The starting design was a 70-residue minibinder that rested its second and third helices against a PadR family transcriptional regulator from an Actinomycetes bacterium.

Target sequence, possibly a single domain: MQTSSVRTKLSATEYAVLGLLATDADQSGYDLMKRVERSVGYMWAPAKSGLYTVLARLEEAGLASAREAKERGPSKTVYRITSTGRDALEAWVSDPTLELRPPRDPFLLKLHFARRVAPQAAVAQVEAYRDHVDRLLAEWEAQERAAEGVAEPVDLITLRYALARARTTLAWCDETIETLGGTVP

Starting binder: NREAVRFLRIKARIYPTYSEEEKQRAIEIIDERISELAHENDYEFDEEESKRLLFMILVLVEMIRMLRRS

In silico complex, binder last:
Amino acid sequence: MQTSSVRTKLSATEYAVLGLLATDADQSGYDLMKRVERSVGYMWAPAKSGLYTVLARLEEAGLASAREAKERGPSKTVYRITSTGRDALEAWVSDPTLELRPPRDPFLLKLHFARRVAPQAAVAQVEAYRDHVDRLLAEWEAQERAAEGVAEPVDLITLRYALARARTTLAWCDETIETLGGTVP
Amino acid sequence: NREAVRFLRIKARIYPTYSEEEKQRAIEIIDERISELAHENDYEFDEEESKRLLFMILVLVEMIRMLRRS
């Protein structure tokens, strides 16, 4: 088997879309847009979605195909993964190389400098962050409940990582607020 | 029959002619640039800059399509 996609270097966003195409038959861009958020949104930031740009790139590279669907009336473009696209996806998911990036976190950077010189601002920042994480946790717990009895444990591995990280972050927020309040002169 | 010849002459004078080897090399260069921009966009948190990166990618994809058609 030859993987023609070895030369095409896709971004993680492009692989995410390719993977979603692999799970269903013909899909419109509108259907894919809804699915990106619902299926991978807890680990992949939707603010960077340029779904139609990604689909154009995948089509040009031969990894997805597009066709016009429907009889009379407004046609819509539907997409499906090609055999070359499946080979590219398989190669990517089978590659054991860790793709690690150094963290760049403006919240932690700001907190690092605020902790001694502006402790009231530091507390407010951690409180705002805690509220944000609380909302995400509630959303993701609802996703976990909706999957009960339907999904297998292997289908929940990445969601469970997100849940564990959110719960740990909340505990850290509570400890940090206490620390900042106890050390404020 | 004569229209096709006239059309080809106009295209040759307006658009540069590329050998198939030159077209393939250009496509590879453009694709590498798309890969760089797509990777950069994965880590771009500013929405306006992300829109600019996505637009640049679309332009480059269209350039490849034009090269394949020429």

On helix 2, the binder's D42 hydrogen-bonded to the backbone of target A12 and T13, Y43 lay against target R101, and D31 and I34 met target R57. On helix 3, the binder's L54, I57 and L58 gathered around target T53, V61 and I64 followed the same target helix, and R65 and R68 formed salt bridges with target E59 and E60.

All structures and binding effects here were predictions from computer models, not measurements. Each trial edited the incumbent, the best binder so far, and was compared with it.

## Trial 1: positions 42, 43 and 68

With D42->E, Y43->F and R68->Y, the modelled interaction got much weaker, and the binder could not be placed reliably. Glutamate's extra carbon may have disturbed the hydrogen bonds D42 made to target A12 and T13. Phenylalanine lacked the hydroxyl of Y43, beside target R101, and tyrosine could not reproduce the salt bridge to target E60. Any of these could have mattered.

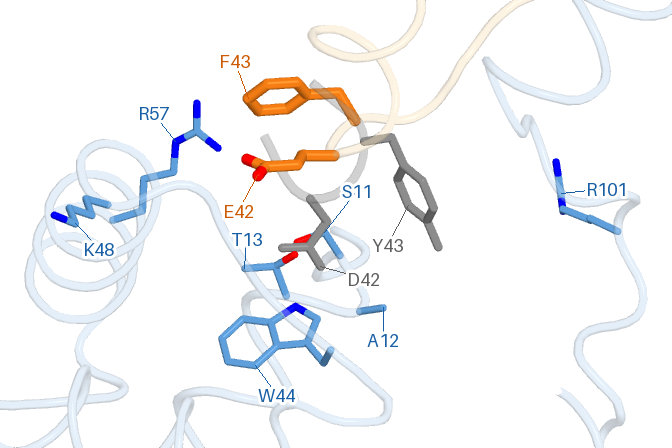
D42->E and Y43->F near target A12, T13, W44 and R101, with old side chains gray, new ones orange and target residues blue. In every panel, a dashed line is a polar contact in that particular model; the text counts only contacts that most of the models share.

## Trial 2: positions 43 and 54

Y43->W and L54->Y were predicted to diminish binding sharply. Both enlarged a contact residue, Y43 having touched target R101 and L54 target G50 and T53. Crowding was plausible, though the model offered no dependable arrangement in which to check it.

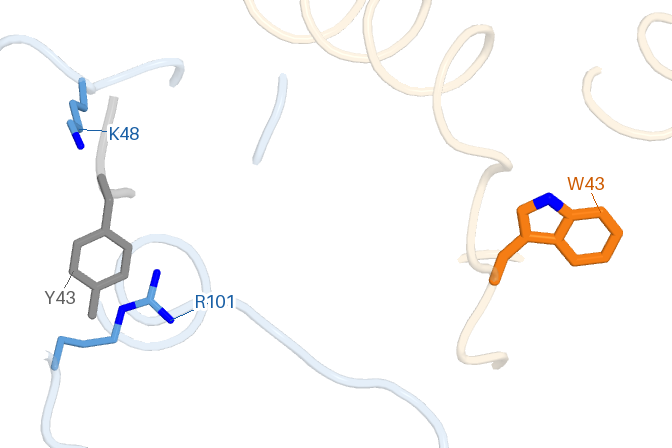
Y43->W laid onto the incumbent's pose, near target K48 and R101.

## Trial 3: positions 30, 38 and 45

The variant carrying I30->L, A38->L and F45->D came out ahead in the prediction. The binder's A38 had only grazed target S11 and E14, whereas leucine reached far enough to rest against E14. D45, in a binder loop, brought a negative charge into faint contact with target R104, while position 30 remained without a regular partner.

The binder's H39 also gained contact with target S11, although S35 lost its hold on target K9 and D42 its hydrogen bond to the target T13 backbone. Fuller packing and a complementary charge may both have helped. All three edits were carried forward.

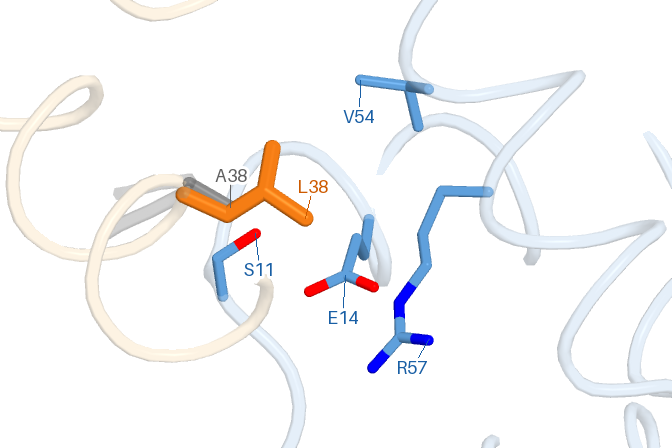
A38->L among target S11, E14, V54 and R57.

## Trial 4: positions 11 and 58

K11->M and L58->S were expected to enhance affinity. Binder position 11, on helix 1, made no lasting target contact before or after, and serine merely brushed target T53 where leucine had pressed against it. Elsewhere, the binder's D42 regained its bond to the target T13 backbone and nestled against target A12, while Y43 reached target W44. The binder may have settled into a better fit, through either edit. Both joined the incumbent.

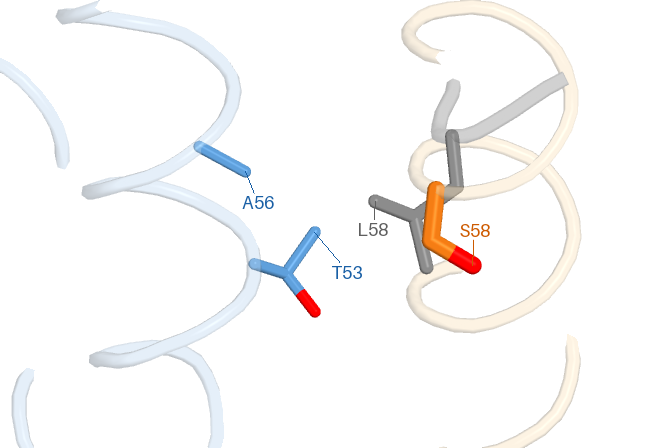
L58->S beside target T53 and A56.

## Trial 5: positions 31, 39 and 43

After D31->Q, H39->R and Y43->D, the binder was predicted to bind far more weakly, with its position uncertain. Neutral glutamine gave up the salt bridges D31 made with target R7 and R57, although it also removed a like charge near target E60. Arginine put a long cation beside target S11, and aspartate lacked the ring that had met target W44 and R101.

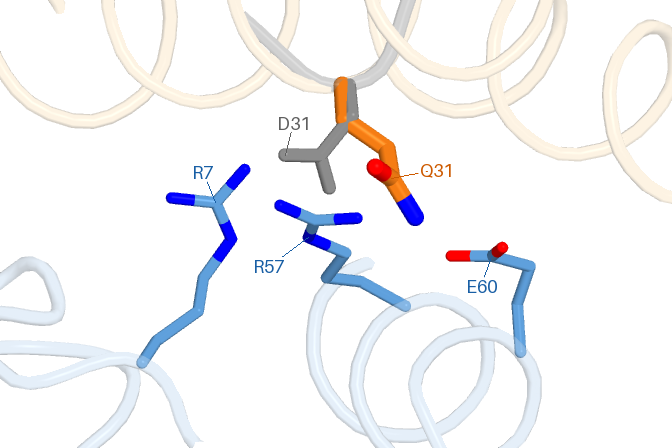
D31->Q laid onto the incumbent's pose, near target R7, R57 and E60.

## Trial 6: positions 32, 38 and 54

E32->T, L38->V and L54->K fell far behind in the prediction, yielding no trustworthy complex. The binder's E32 had no regular partner. Valine shortened the side chain that reached target E14, and lysine brought a charge to target S49, G50 and T53, none of which could neutralize it.

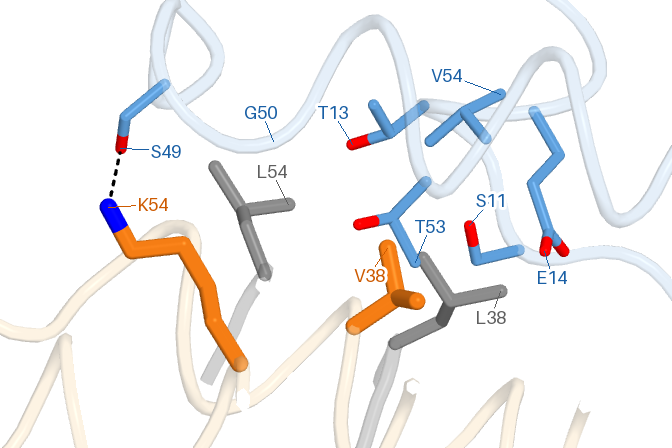
L54->K and L38->V near target E14, S49, G50 and T53.

## Trial 7: positions 32 and 38

The pair E32->Q and L38->W was expected to reduce affinity greatly, and no clear placement emerged. Only L38 had been in regular contact, against target E14, making tryptophan the likelier cause. Its rigid rings may have been a poor substitute for leucine's compact shape.

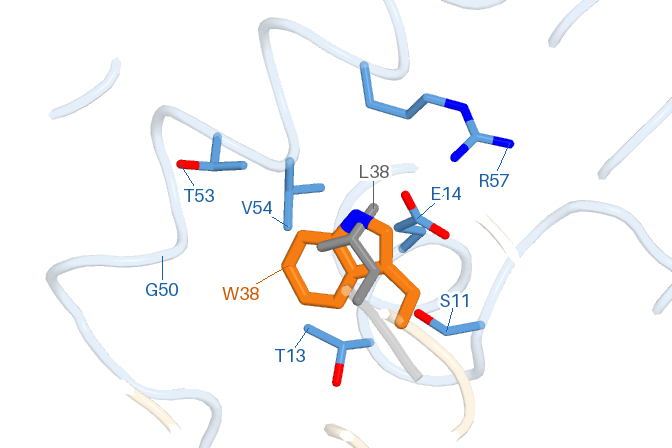
L38->W among target S11, T13, E14, V54 and R57.

## Trial 8: positions 42, 54 and 65

D42->L, L54->I and R65->D made the modelled interaction much weaker and left the docking unresolved. Leucine's side chain could not accept hydrogen bonds from target A12 and T13. Isoleucine shifted the branch point of the side chain facing target G50, and aspartate replaced an attraction to target E59 with a likely repulsion.

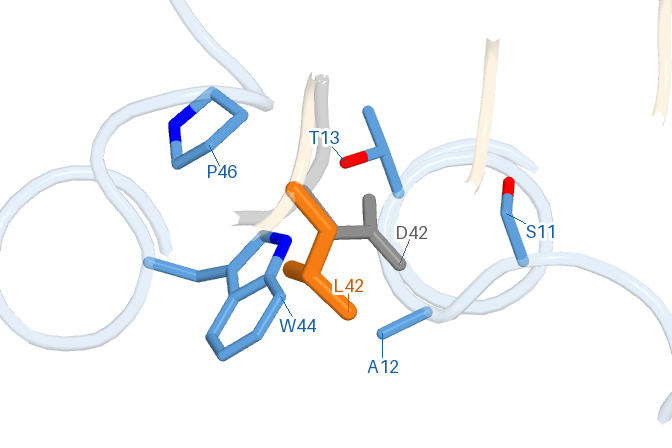
D42->L laid onto the incumbent's pose, near target A12, T13 and W44.

## Trial 9: positions 43, 57 and 65

A steep drop in binding was predicted for Y43->H, I57->F and R65->I. Histidine offered target W44 and R101 a smaller, more polar ring, phenylalanine added bulk at target T53, and isoleucine could not form a salt bridge with target E59. Without a reliable structure, these remained possible explanations only.

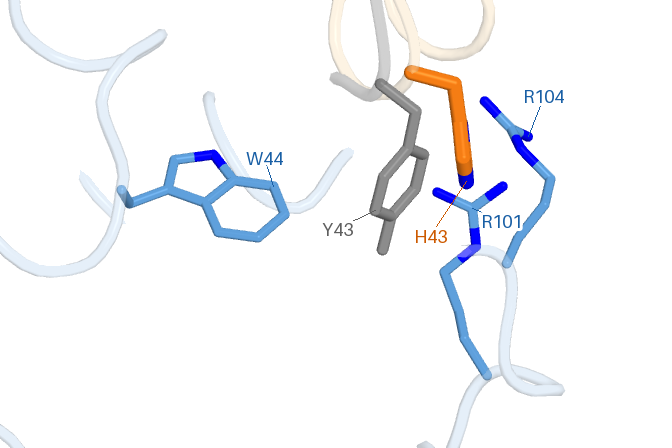
Y43->H laid onto the incumbent's pose, near target W44, R101 and R104.

## Trial 10: positions 42, 57 and 65

The combination D42->P, I57->V and R65->H came out far behind in the prediction, without a settled binding mode. Proline removed the carboxylate that bonded to target A12 and T13, and could also have distorted helix 2. Valine offered target T53 less surface, while the shorter, mostly neutral histidine was probably a poor partner for target E59.

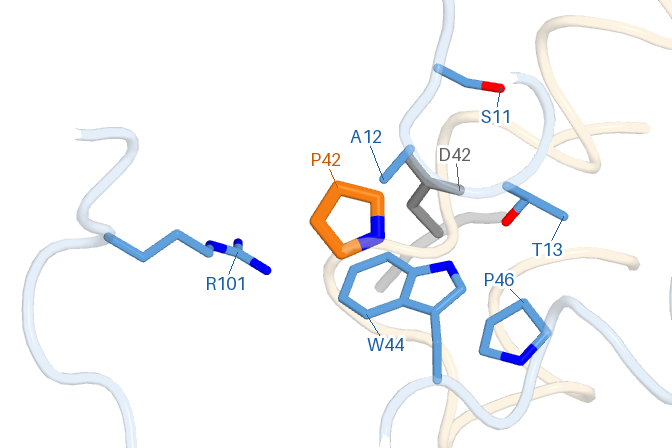
D42->P laid onto the incumbent's pose, near target A12, T13, W44 and P46.

## Trial 11: positions 34, 38 and 68

With I34->A, L38->F and R68->I, the binder was predicted to bind much more weakly and could not be positioned with confidence. Alanine removed most of the side chain lying along target R57, and phenylalanine presented a flat ring to target E14. Isoleucine, like the earlier tyrosine, forfeited the salt bridge to target E60.

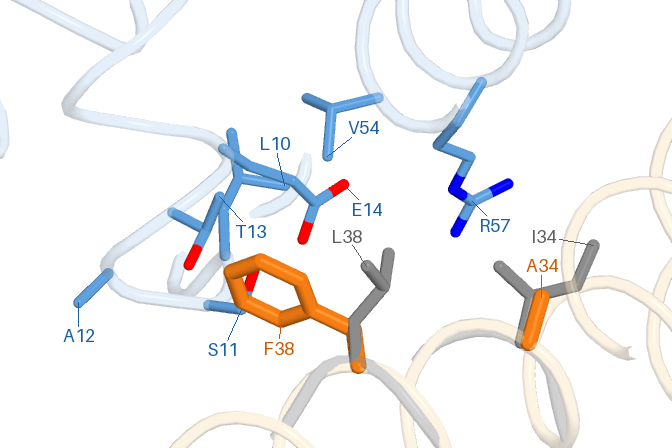
L38->F and I34->A laid onto the incumbent's pose, near target S11, E14, V54 and R57.

## Trial 12: positions 31, 34 and 54

D31->T, I34->E and L54->N were expected to reduce affinity severely, and the complex was poorly defined. Threonine lacked the charge that paired with target R7 and R57. Glutamate might have supplied a new partner for R57, but replaced a nonpolar contact with it. Asparagine put a polar amide against target S49, G50 and T53, so that four different replacements of the binder's L54 had now accompanied large predicted losses.

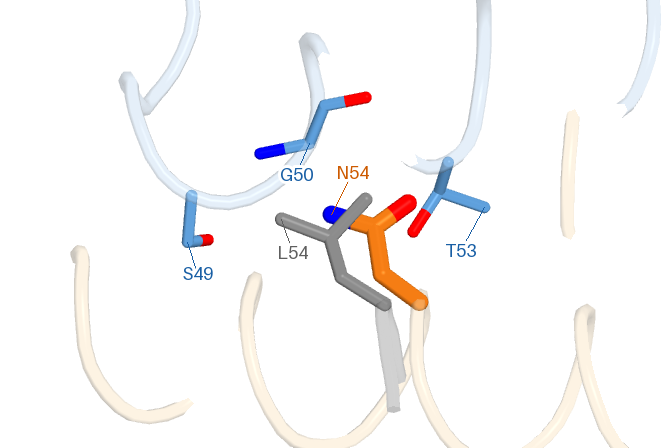
L54->N facing target S49, G50 and T53.

## Trial 13: positions 15, 24 and 40

Y15->F, Q24->E and E40->Q were predicted to boost binding. None of these binder positions consistently touched the target before or after, and the only contact change was the loss of the salt bridge from the binder's D31 to target R7. The contacts did not explain the gain. All three edits passed into the incumbent.

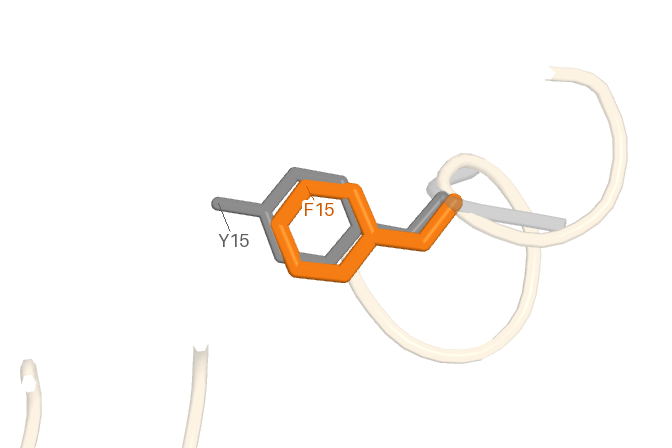
Y15->F, with no target residue close enough to be drawn.

## Trial 14: positions 6 and 60

R6->E and L60->M left the modelled interaction essentially unchanged. Neither binder position engaged the target regularly. Hydrogen bonds appeared elsewhere, joining binder D31 to target R57, binder H39 to the target K9 backbone, and binder S58 to target T53. They brought no clear predicted advantage, and the incumbent stayed.

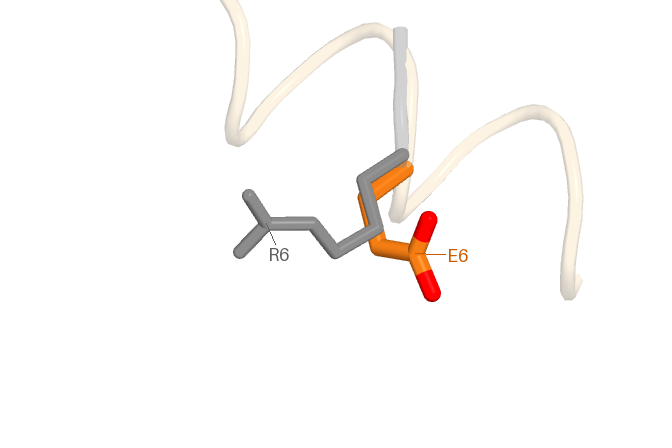
R6->E, with no target residue near enough to appear.

## Trial 15: positions 36 and 38

The prediction put E36->Q and L38->K far behind, with no convincing placement. The binder's E36 had no regular target contact, so suspicion fell on position 38. Lysine might have paired with target E14, but leucine had met that residue through packing, and a nearby opposite charge apparently did not make up for it.

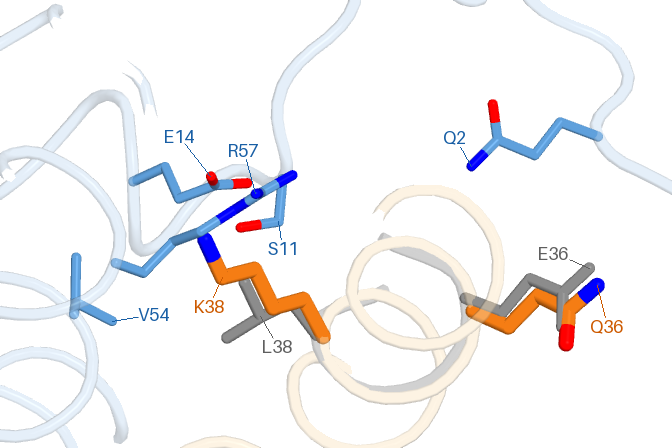
L38->K and E36->Q laid onto the incumbent's pose, with target Q2, S11, E14, V54 and R57.

## Trial 16: positions 39, 61 and 64

H39->K, V61->I and I64->L were predicted to diminish binding greatly. Yet each kept its partners: K39 met target S11, I61 met target A56, R57 and E60, and L64 met target E60. The binder's S35 and L38 even gained contacts with target R57, while L54 lost touch with target S49. A subtle shift in fit was possible, but the contacts did not account for so large a decline.

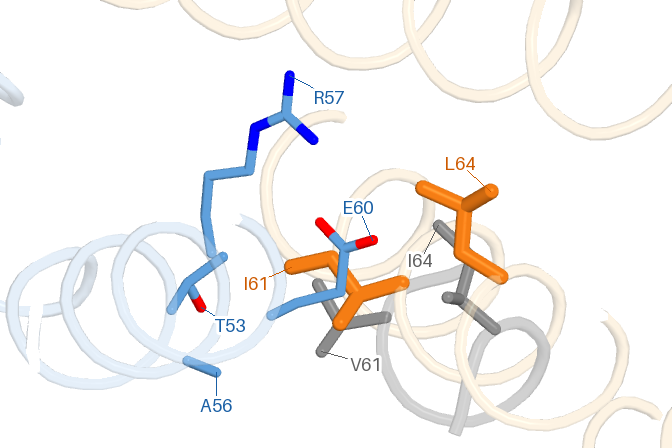
V61->I and I64->L along target T53, A56, R57 and E60.

## Trial 17: positions 38, 41 and 57

Under L38->H, N41->D and I57->L, the modelled interaction got far weaker and the binder's location became uncertain. Histidine replaced a nonpolar contact at target E14 with a polar ring. Aspartate added charge where N41 had skimmed target P46, and leucine reshaped the contact with target T53. Their separate effects could not be distinguished.

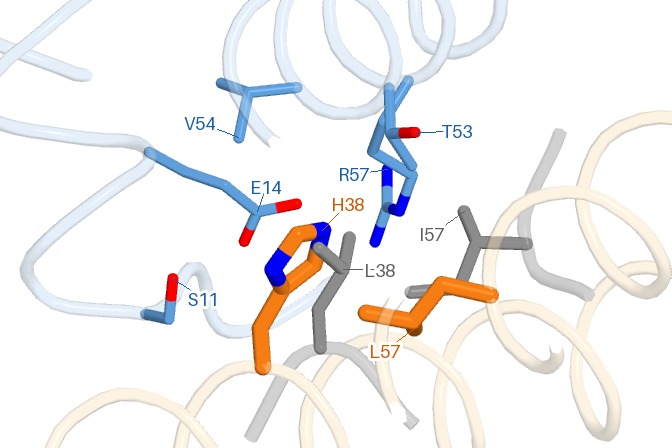
L38->H and I57->L near target E14, T53, V54 and R57.

## The final design

The best design was the incumbent from trial 13, which came out far ahead of the start in the prediction, with a confidently modelled interface. It carried K11->M, Y15->F, Q24->E, I30->L, A38->L, E40->Q, F45->D and L58->S.

Final binder: NREAVRFLRIMARIFPTYSEEEKERAIEILDERISELLHQNDYEDDEEESKRLLFMISVLVEMIRMLRRS

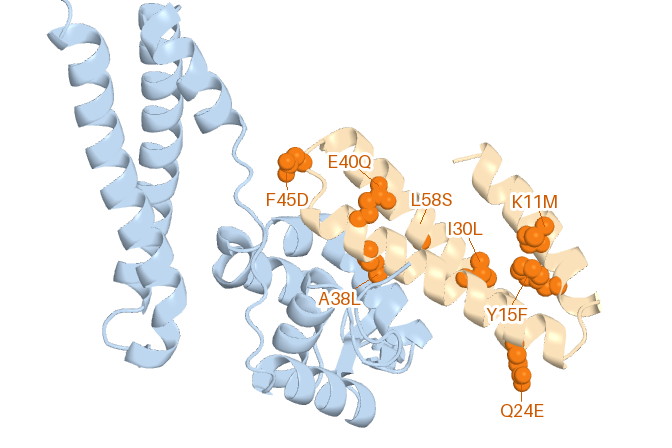
The whole final complex, with the target pale blue, the binder pale orange and side chains that differ from the start as orange spheres.

Because edits always came in groups, the preferences at single positions were inferences. On binder helix 2, the predictions favored a short carboxylate, D42, hydrogen-bonded to target A12 and T13, with Y43 against target W44 and R101 and H39 beside target S11. Leucine suited position 38, against target E14: it arrived in a variant that improved on alanine, and all five later replacements accompanied large predicted losses.

Along the target helix spanning S49 to E60, the predictions favored aliphatic side chains of particular shapes: the binder's I34, L54, I57, V61 and I64. A small serine was accommodated at binder position 58. Complementary charges completed the interface, pairing the binder's D31, D45, R65 and R68 with target R57, R104, E59 and E60, respectively.

The changes to avoid, by these predictions, were replacing D42 or Y43, neutralizing D31, removing either of those binder arginines, and putting aromatic or polar groups at the aliphatic contacts. Even swaps among leucine, isoleucine and valine at those contacts appeared only in variants predicted to bind far more weakly.